# Side-chain swaps in a minibinder against a UPF0102 protein

The target is UPF0102 protein HMPREF1141_3083 from Eubacteriales, or possibly one domain of it: MDNHSGKTGETYVADLLEQRGCRILCRNYHSRFGEIDIIAQDGGYLVFVEVKTRGKRCFGVPQEAVTASKRRKLILTASQYLSEHDSGLQPRFDVAVVRTDEAEQVVLTEYFENAFDAEGCFA

The starting binder has 66 residues: SMSPEERARKLRKELLRWLRERGIEVEGARIENGRVIIMPQGPSPEERAEFERFVDEVLRRLEAEQ

Structure prediction before any mutation:
Amino acid sequence: MDNHSGKTGETYVADLLEQRGCRILCRNYHSRFGEIDIIAQDGGYLVFVEVKTRGKRCFGVPQEAVTASKRRKLILTASQYLSEHDSGLQPRFDVAVVRTDEAEQVVLTEYFENAFDAEGCFA
Amino acid sequence: SMSPEERARKLRKELLRWLRERGIEVEGARIENGRVIIMPQGPSPEERAEFERFVDEVLRRLEAEQ
Repeated sequence: MDNHSGKTGETYVADLLEQRGCRILCRNYHSRFGEIDIIAQDGGYLVFVEVKTRGKRCFGVPQEAVTASKRRKLILTASQYLSEHDSGLQPRFDVAVVRTDEAEQVVLTEYFENAFDAEGCFA
Repeated sequence: SMSPEERARKLRKELLRWLRERGIEVEGARIENGRVIIMPQGPSPEERAEFERFVDEVLRRLEAEQ
């Protein structure tokens, strides 16, 4: 379930973002602190997207927010990207929660814009 | 057997009904390529768990109708 479902969900979200007018800048960006699934431009925003995939075999926690530990890793990784790419765009962190059916096909996506604040870590 | 488009329409209808019954506002509920997309607003953390169980229930029912 793991990598296959994750790849399907990430690709679907990337396609969704493009259909909404975003430009995908990078996928699976890696740092020594962690990785970011999708980095995109949405107008004046530089958007760092975490994709969470849930399927029939997933016994998810009912409220599945990005944990404080994961949030810290995302911020550190985003900081590395920003140091490498001086875009002038406003950083934003989004979360997409993707559900699949038994055939691993995406059936529902919940998209949370500005899911958490980096609390001025980039100022 | 039910097409992805028909499944998406039924799923969207059920989700919107559930949310409206609870006074929860929903932005961007739409269907694309046989898949439902919502941009949720308002479900409390407590309601989040109930929503997820409801989605599971609807998906199980739609599968059984195939």

The binder's second strand pairs with the target's backbone at Val107, Thr109 and Tyr111. Its side chains meet the target's hydrophobic Leu16, Leu108 and Phe112, and charged residues including Arg99 and Glu110. All structures and binding outcomes here are computed, not measured. Each trial alters the incumbent, the best design so far, and is judged against it.

## Trial 1: p.Val36Tyr

Binder Val36, in the second strand, pairs with target Val107 and Thr109 and rests against Leu108. With tyrosine, predicted affinity falls sharply. No reliable pose emerges, perhaps because the ring is too large for the strands to meet.

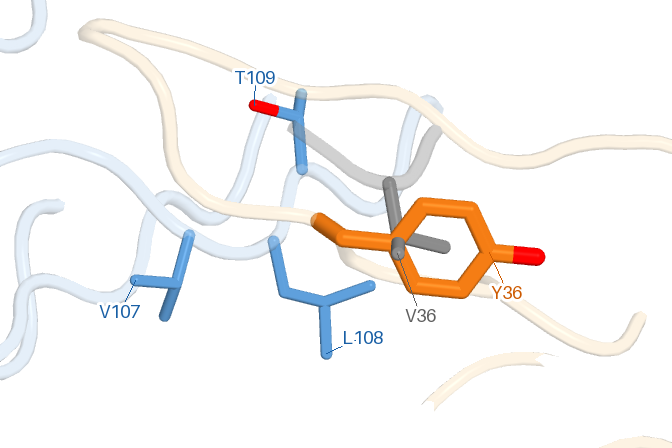
The p.Val36Tyr swap on the earlier pose, with the old side chain gray, the new orange, and target Val107, Leu108 and Thr109 blue. Here and below, any dashes link polar atoms that lie close in one sampled model; the text follows the consensus of the predictions, so the two can differ.

## Trial 2: p.Ile37Gln

Next along the binder strand, Ile37 contacts target Leu16. The glutamine variant is a far poorer predicted binder. Its placement is uncertain; a polar amide probably suits leucine less well than a hydrocarbon does.

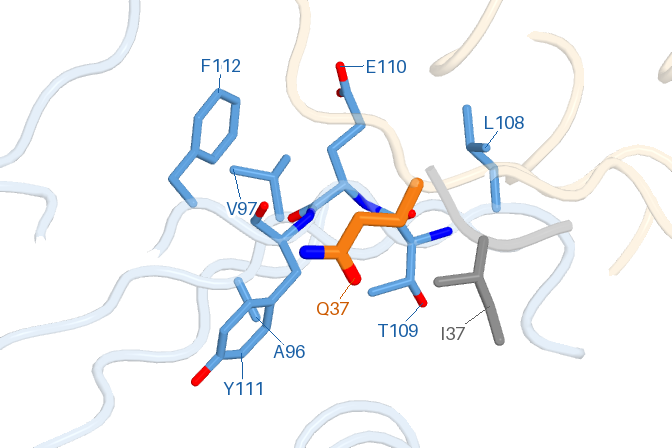
The p.Ile37Gln swap on the earlier pose, with target Val97, Thr109 and Tyr111.

## Trial 3: p.Ile38Thr

Binder Ile38 makes backbone hydrogen bonds with target Thr109 and Tyr111 and lies against Glu110. The modelled interaction gets much weaker with threonine. Branching survives, so lost hydrophobic bulk may explain the unsettled pose.

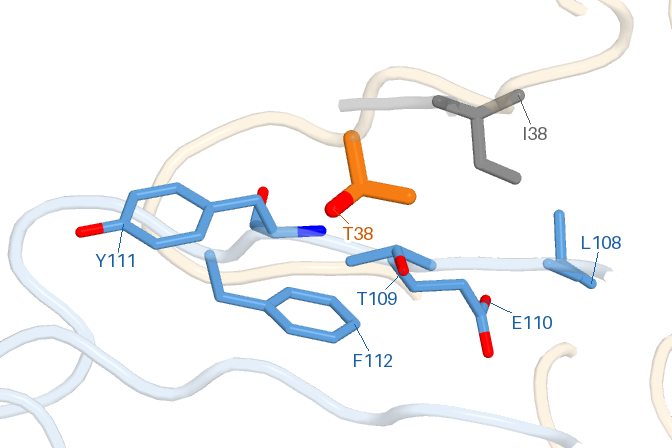
The p.Ile38Thr swap on the earlier pose, with target Leu108 through Phe112.

## Trial 4: p.Leu11Phe

Leu11, in the binder's first helix, only grazes target Val107 and Leu108. Phenylalanine is predicted to impair binding severely, leaving no dependable pose. Light contact need not mean spare room: the ring may crowd the binder's own fold.

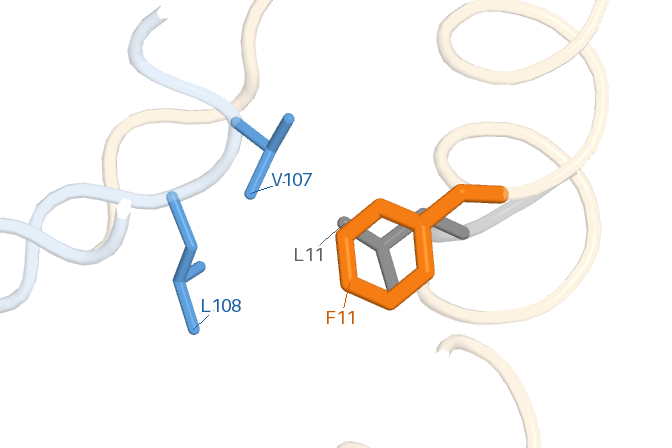
The p.Leu11Phe swap beside target Val107 and Leu108.

## Trial 5: p.Ile37Leu and p.Pro40Asp

On the binder's pairing strand, Ile37 meets target Leu16 and Pro40 meets target Phe112. Predicted affinity falls steeply, and the pose becomes uncertain. Altered branching or a charge beside an aromatic ring could be responsible.

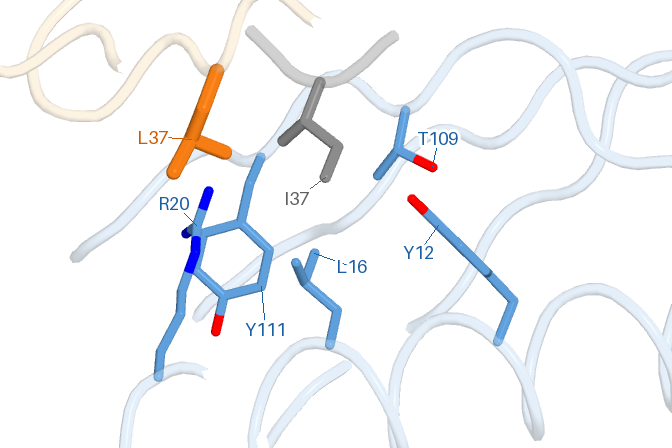
The p.Ile37Leu swap on the earlier pose, with target Tyr12, Leu16 and Arg20.

## Trial 6: p.Arg48Met

Arg48, in the binder's second helix, forms a salt bridge with target Glu110 and leans on Phe112. Methionine gives a much poorer predicted binder with no clear placement. It is long but neutral, suggesting that the charge matters.

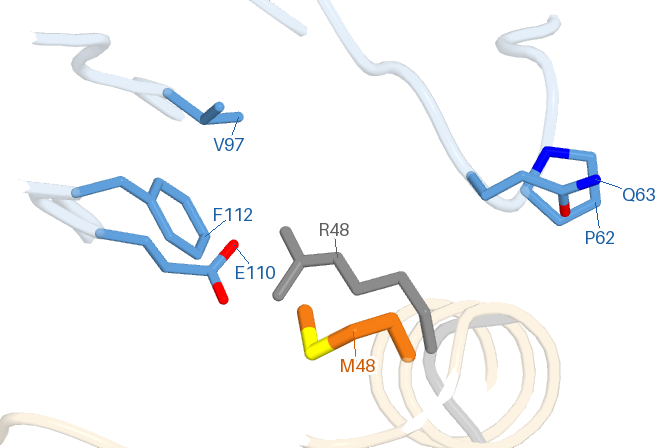
The p.Arg48Met swap on the earlier pose, with target Glu110 and Phe112.

## Trial 7: p.Arg35Phe

Binder Arg35, on the pairing strand, touches target Tyr12 and Val106 and hydrogen-bonds to the latter's backbone. Predicted affinity is essentially unchanged, and the starting design remains the incumbent.

The pose shifts, however. Binder Phe35 pairs with target Val107 and Thr109 and contacts Leu108, while binder Val36 moves to target Leu16. The strand appears to slip into a comparable arrangement.

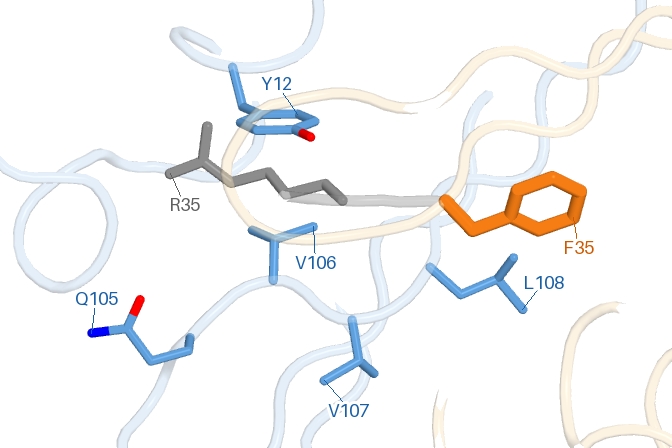
The p.Arg35Phe swap near target Tyr12, Val106 and Leu108.

## Trial 8: p.Val36Leu

This swap adds one carbon to binder Val36, which sits against target Leu108 amid the backbone pairing. The modelled interaction gets far weaker, with no trustworthy pose. Taken with tyrosine, this suggests a tight space or a need for valine's strand-favoring shape.

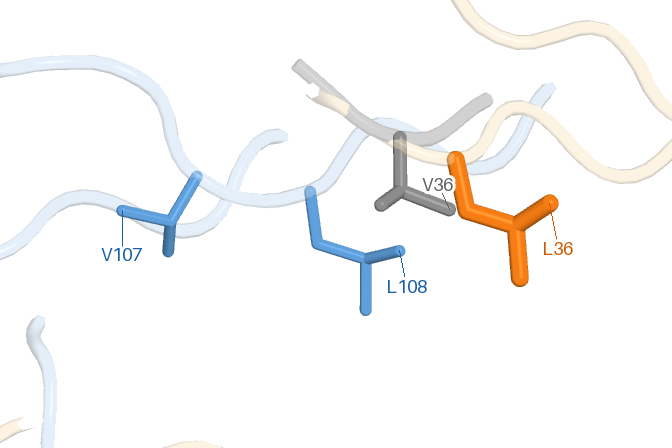
The p.Val36Leu swap beside target Val107 and Leu108.

## Trial 9: p.Glu52Lys

Glu52, in the binder's second helix, forms a salt bridge with target Arg54. Reversing its charge is predicted to impair binding greatly. The pose is unresolved, plausibly because target Arg54 and Arg99 repel lysine.

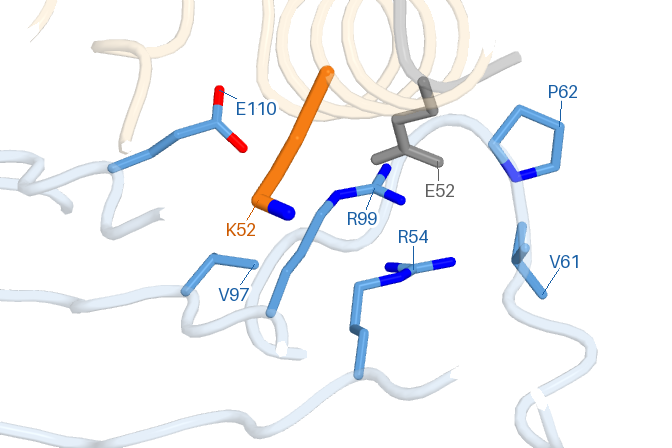
The p.Glu52Lys swap on the earlier pose, with target Arg54 and Arg99.

## Trial 10: p.Arg35Asp and p.Asp56Pro

Binder Arg35 contacts target Tyr12 and Val106, while binder Asp56 forms a salt bridge with target Arg99. Predicted affinity falls heavily, and no convincing complex emerges. Proline removes a charge and may distort the second helix, but neither swap is tested alone.

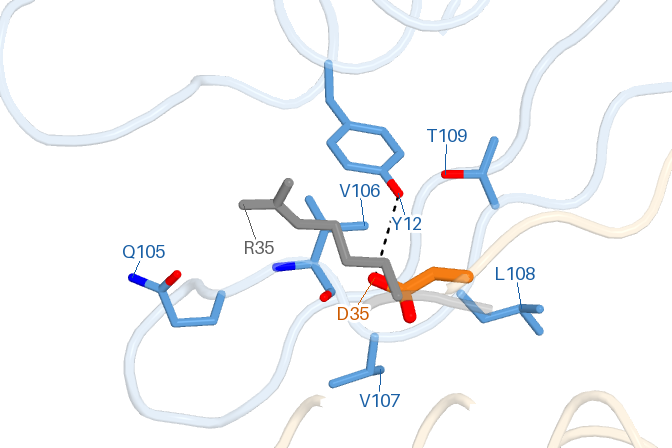
The p.Arg35Asp swap near target Tyr12 and Val106.

## Trial 11: p.Arg35Ala

Alanine removes the long binder side chain that meets target Tyr12 and Val106. The variant is a better predicted binder and becomes the incumbent.

Binder Ala35 nestles against target Val106 and Val107. Binder Asn33 gains a backbone hydrogen bond to target Tyr12, binder Phe51 reaches target Glu110, and binder Glu52 forms a salt bridge with target Arg99. Packing between binder Glu63 and target Glu102 is lost. The small methyl group may let the surrounding interface settle.

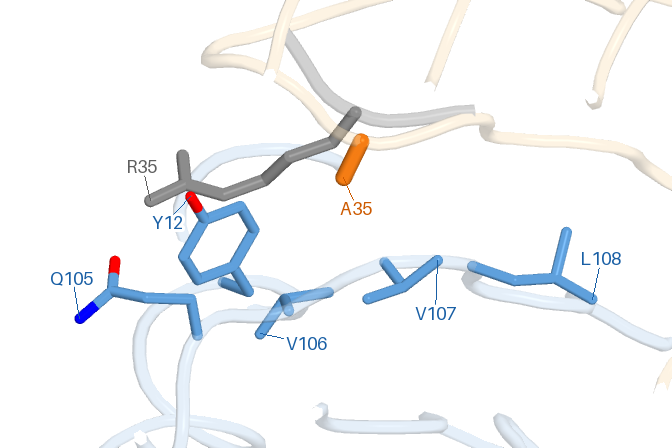
The p.Arg35Ala swap near target Tyr12, Val106 and Val107.

## Trial 12: p.Ile38Glu

With Ala35 carried forward, glutamate replaces binder Ile38, the strand residue lying against target Glu110. The modelled interaction becomes much weaker and the pose doubtful. Charge repulsion probably compounds the loss of hydrophobic surface suspected with threonine.

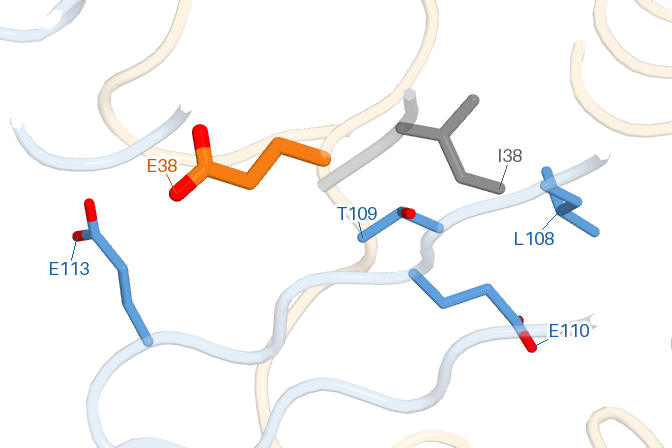
The p.Ile38Glu swap on the earlier pose, with target Glu110 and Glu113.

## Trial 13: p.Leu15His and p.Ile38Val

Leu15, in the binder's first helix, touches target Leu108; binder Ile38 touches target Glu110. Together the swaps make a far poorer predicted binder, without a settled pose. Either could reduce hydrophobic packing, histidine through polarity and valine through smaller size.

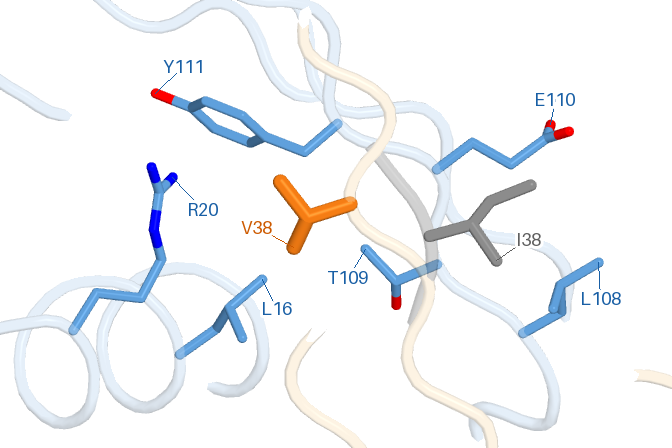
The p.Ile38Val swap near target Leu108 through Tyr111.

## Trial 14: p.Leu11Tyr

Tyrosine replaces binder Leu11, which brushes target Val107 and Leu108. Predicted affinity drops sharply, and placement is unreliable. As with phenylalanine, an aromatic ring seems not to fit, though the sparse contacts do not show why.

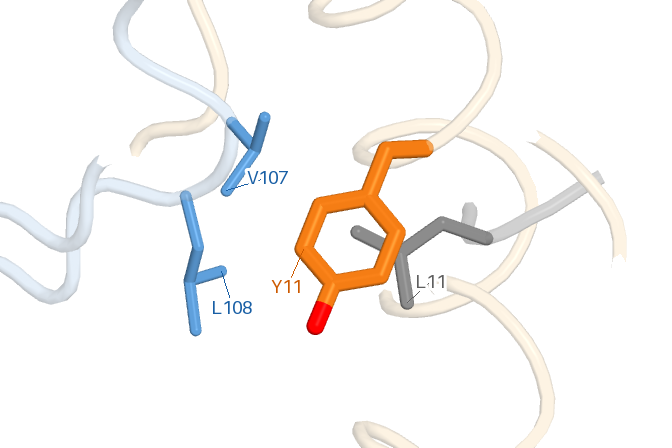
The p.Leu11Tyr swap beside target Val107 and Leu108.

## Trial 15: p.Pro40Glu

In the incumbent, Pro40 rests against target Glu110 and Phe112. Glutamate is predicted to impair binding severely. No firm pose results, perhaps because a flexible acid replaces a compact nonpolar ring next to another acid.

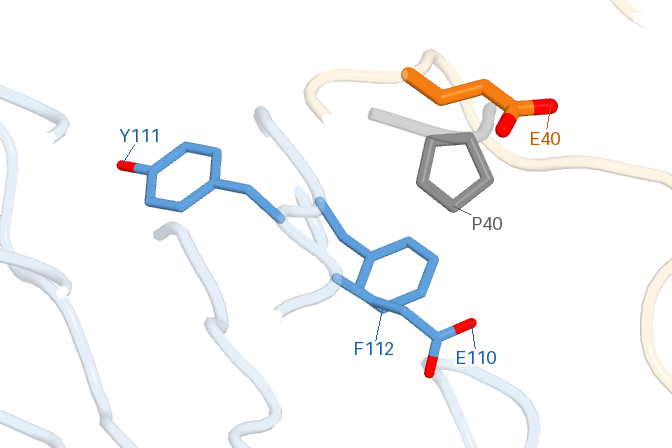
The p.Pro40Glu swap beside target Glu110, Tyr111 and Phe112.

## Trial 16: p.Glu32Thr

Glu32, in the binder's first strand, lightly contacts target Tyr12 and Gln19. The threonine variant is probably a poorer predicted binder and is not kept.

Binder Thr32 grazes only target Tyr12, which loses its hydrogen bond with binder Asn33. Meanwhile, binder Arg7, Leu11 and Ile31 gain packing against target Val107, Leu108 and Tyr12, respectively. These mixed changes offer no clear explanation.

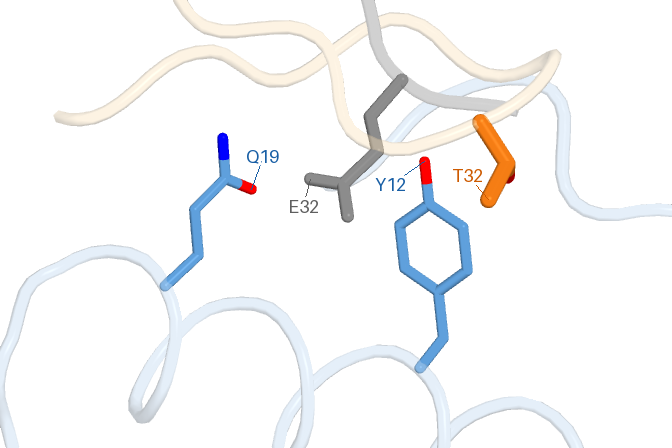
The p.Glu32Thr swap near target Tyr12 and Gln19.

## Trial 17: p.Ala35Pro and p.Val55Arg

Binder Ala35 meets target Val106 and Val107; Val55, in the binder's second helix, meets target Arg99 and Leu108. The modelled interaction gets far weaker, with no credible pose. Proline restricts the backbone and may disturb strand pairing, while arginine adds bulk and charge. This trial cannot separate their effects.

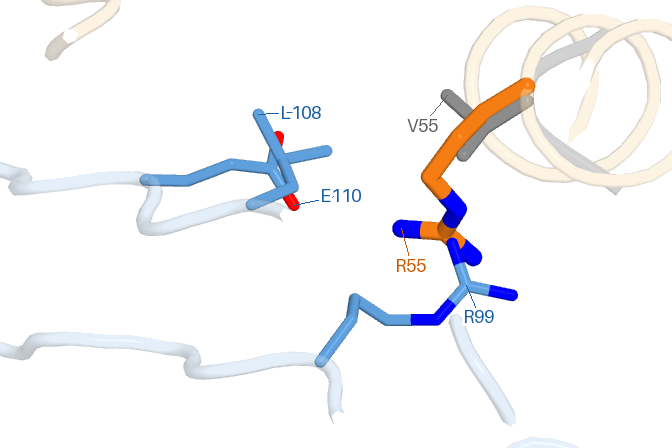
The p.Val55Arg swap on the earlier pose, with target Arg99, Leu108 and Glu110.

## Trial 18: p.Leu15Glu

Glutamate replaces binder Leu15 opposite target Leu108. A large fall in predicted affinity follows, and the pose is ill-defined. Burying a charge against leucine is probably costly, consistent with the earlier variant carrying polar histidine here.

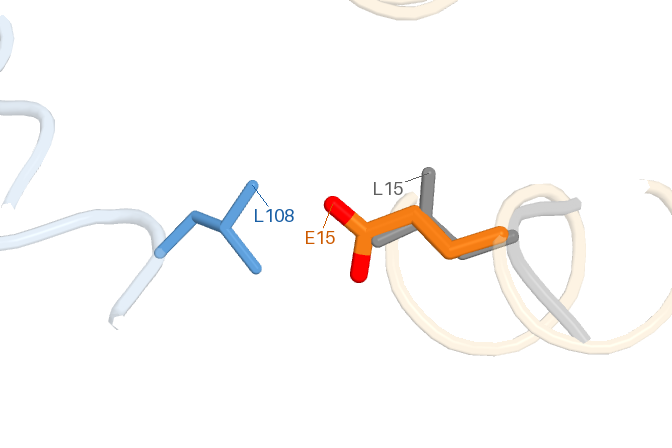
The p.Leu15Glu swap on the earlier pose, with target Leu108.

## Trial 19: p.Gly28Asp and p.Val55Arg

Gly28, in the binder's first strand, has no consistent target contact, while binder Val55 lies against target Arg99 and Leu108. Predicted affinity rises greatly, and this variant becomes the incumbent.

Binder Asp28 forms a salt bridge with target Arg20. Binder Arg55 keeps valine's packing partners and adds a salt bridge to target Glu110, despite the like charge of Arg99. Binder Arg7 and Leu11 gain packing against target Val107 and Leu108, respectively. In exchange, the binder's Asn33 hydrogen bond and its Glu52 bridge to target Arg99 disappear, and binder Glu27 approaches the similarly charged target Glu113.

The new salt bridges plausibly outweigh these costs, though neither swap can be credited alone. Since Arg55 is accommodated here, Pro35 is the likelier problem in trial 17.

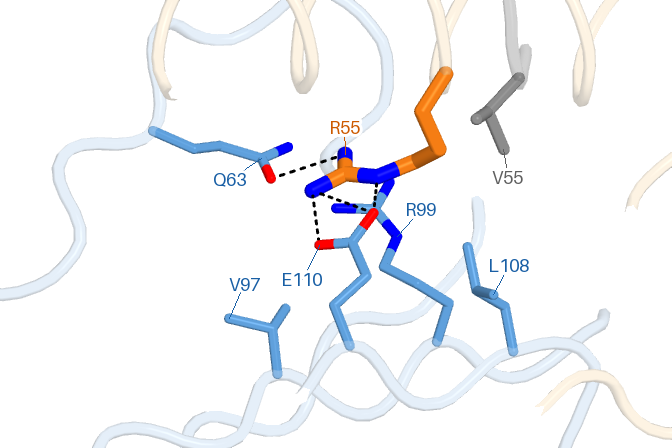
The p.Val55Arg swap among target Arg99, Leu108 and Glu110.

## The design with p.Gly28Asp, p.Arg35Ala and p.Val55Arg

The best design overall is a far better predicted binder than the start, with a confidently modelled interface: SMSPEERARKLRKELLRWLRERGIEVEDARIENGAVIIMPQGPSPEERAEFERFRDEVLRRLEAEQ

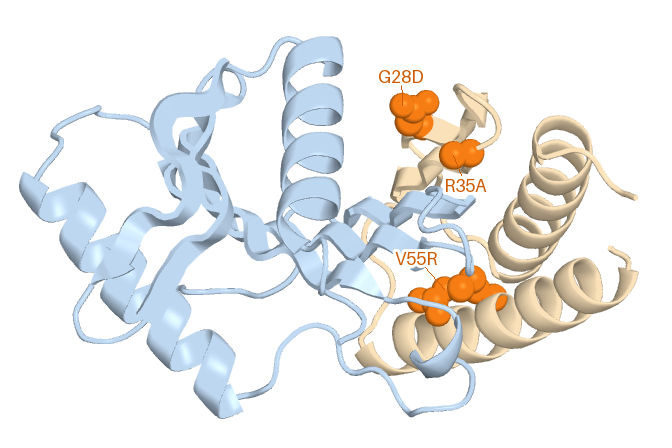
The final complex, with the target pale blue, the binder pale orange, and binder Asp28, Ala35 and Arg55 as orange spheres.

## What this target wants

The predictions favor a binder strand paired with target Val107, Thr109 and Tyr111, carrying nonpolar side chains of particular shapes: small Ala35, branched Val36, Ile37 and Ile38, and compact Pro40. Binder Leu11 and Leu15 complete the hydrophobic packing around target Leu108.

Around this core, they favor complementary charges: binder Asp28 and Arg55, introduced together, facing target Arg20 and Glu110, and binder Asp56 facing target Arg99. Binder Arg48 and Glu52 also appear worth keeping, although their original salt bridges are absent from the final model.

On the binder, the predictions argue against aromatic rings at position 11, larger residues at 36, polar or charged residues at 15, 37, 38 and 40, and a positive charge at 52. New prolines at 35 and 56 are also suspect, though each is seen only alongside another swap.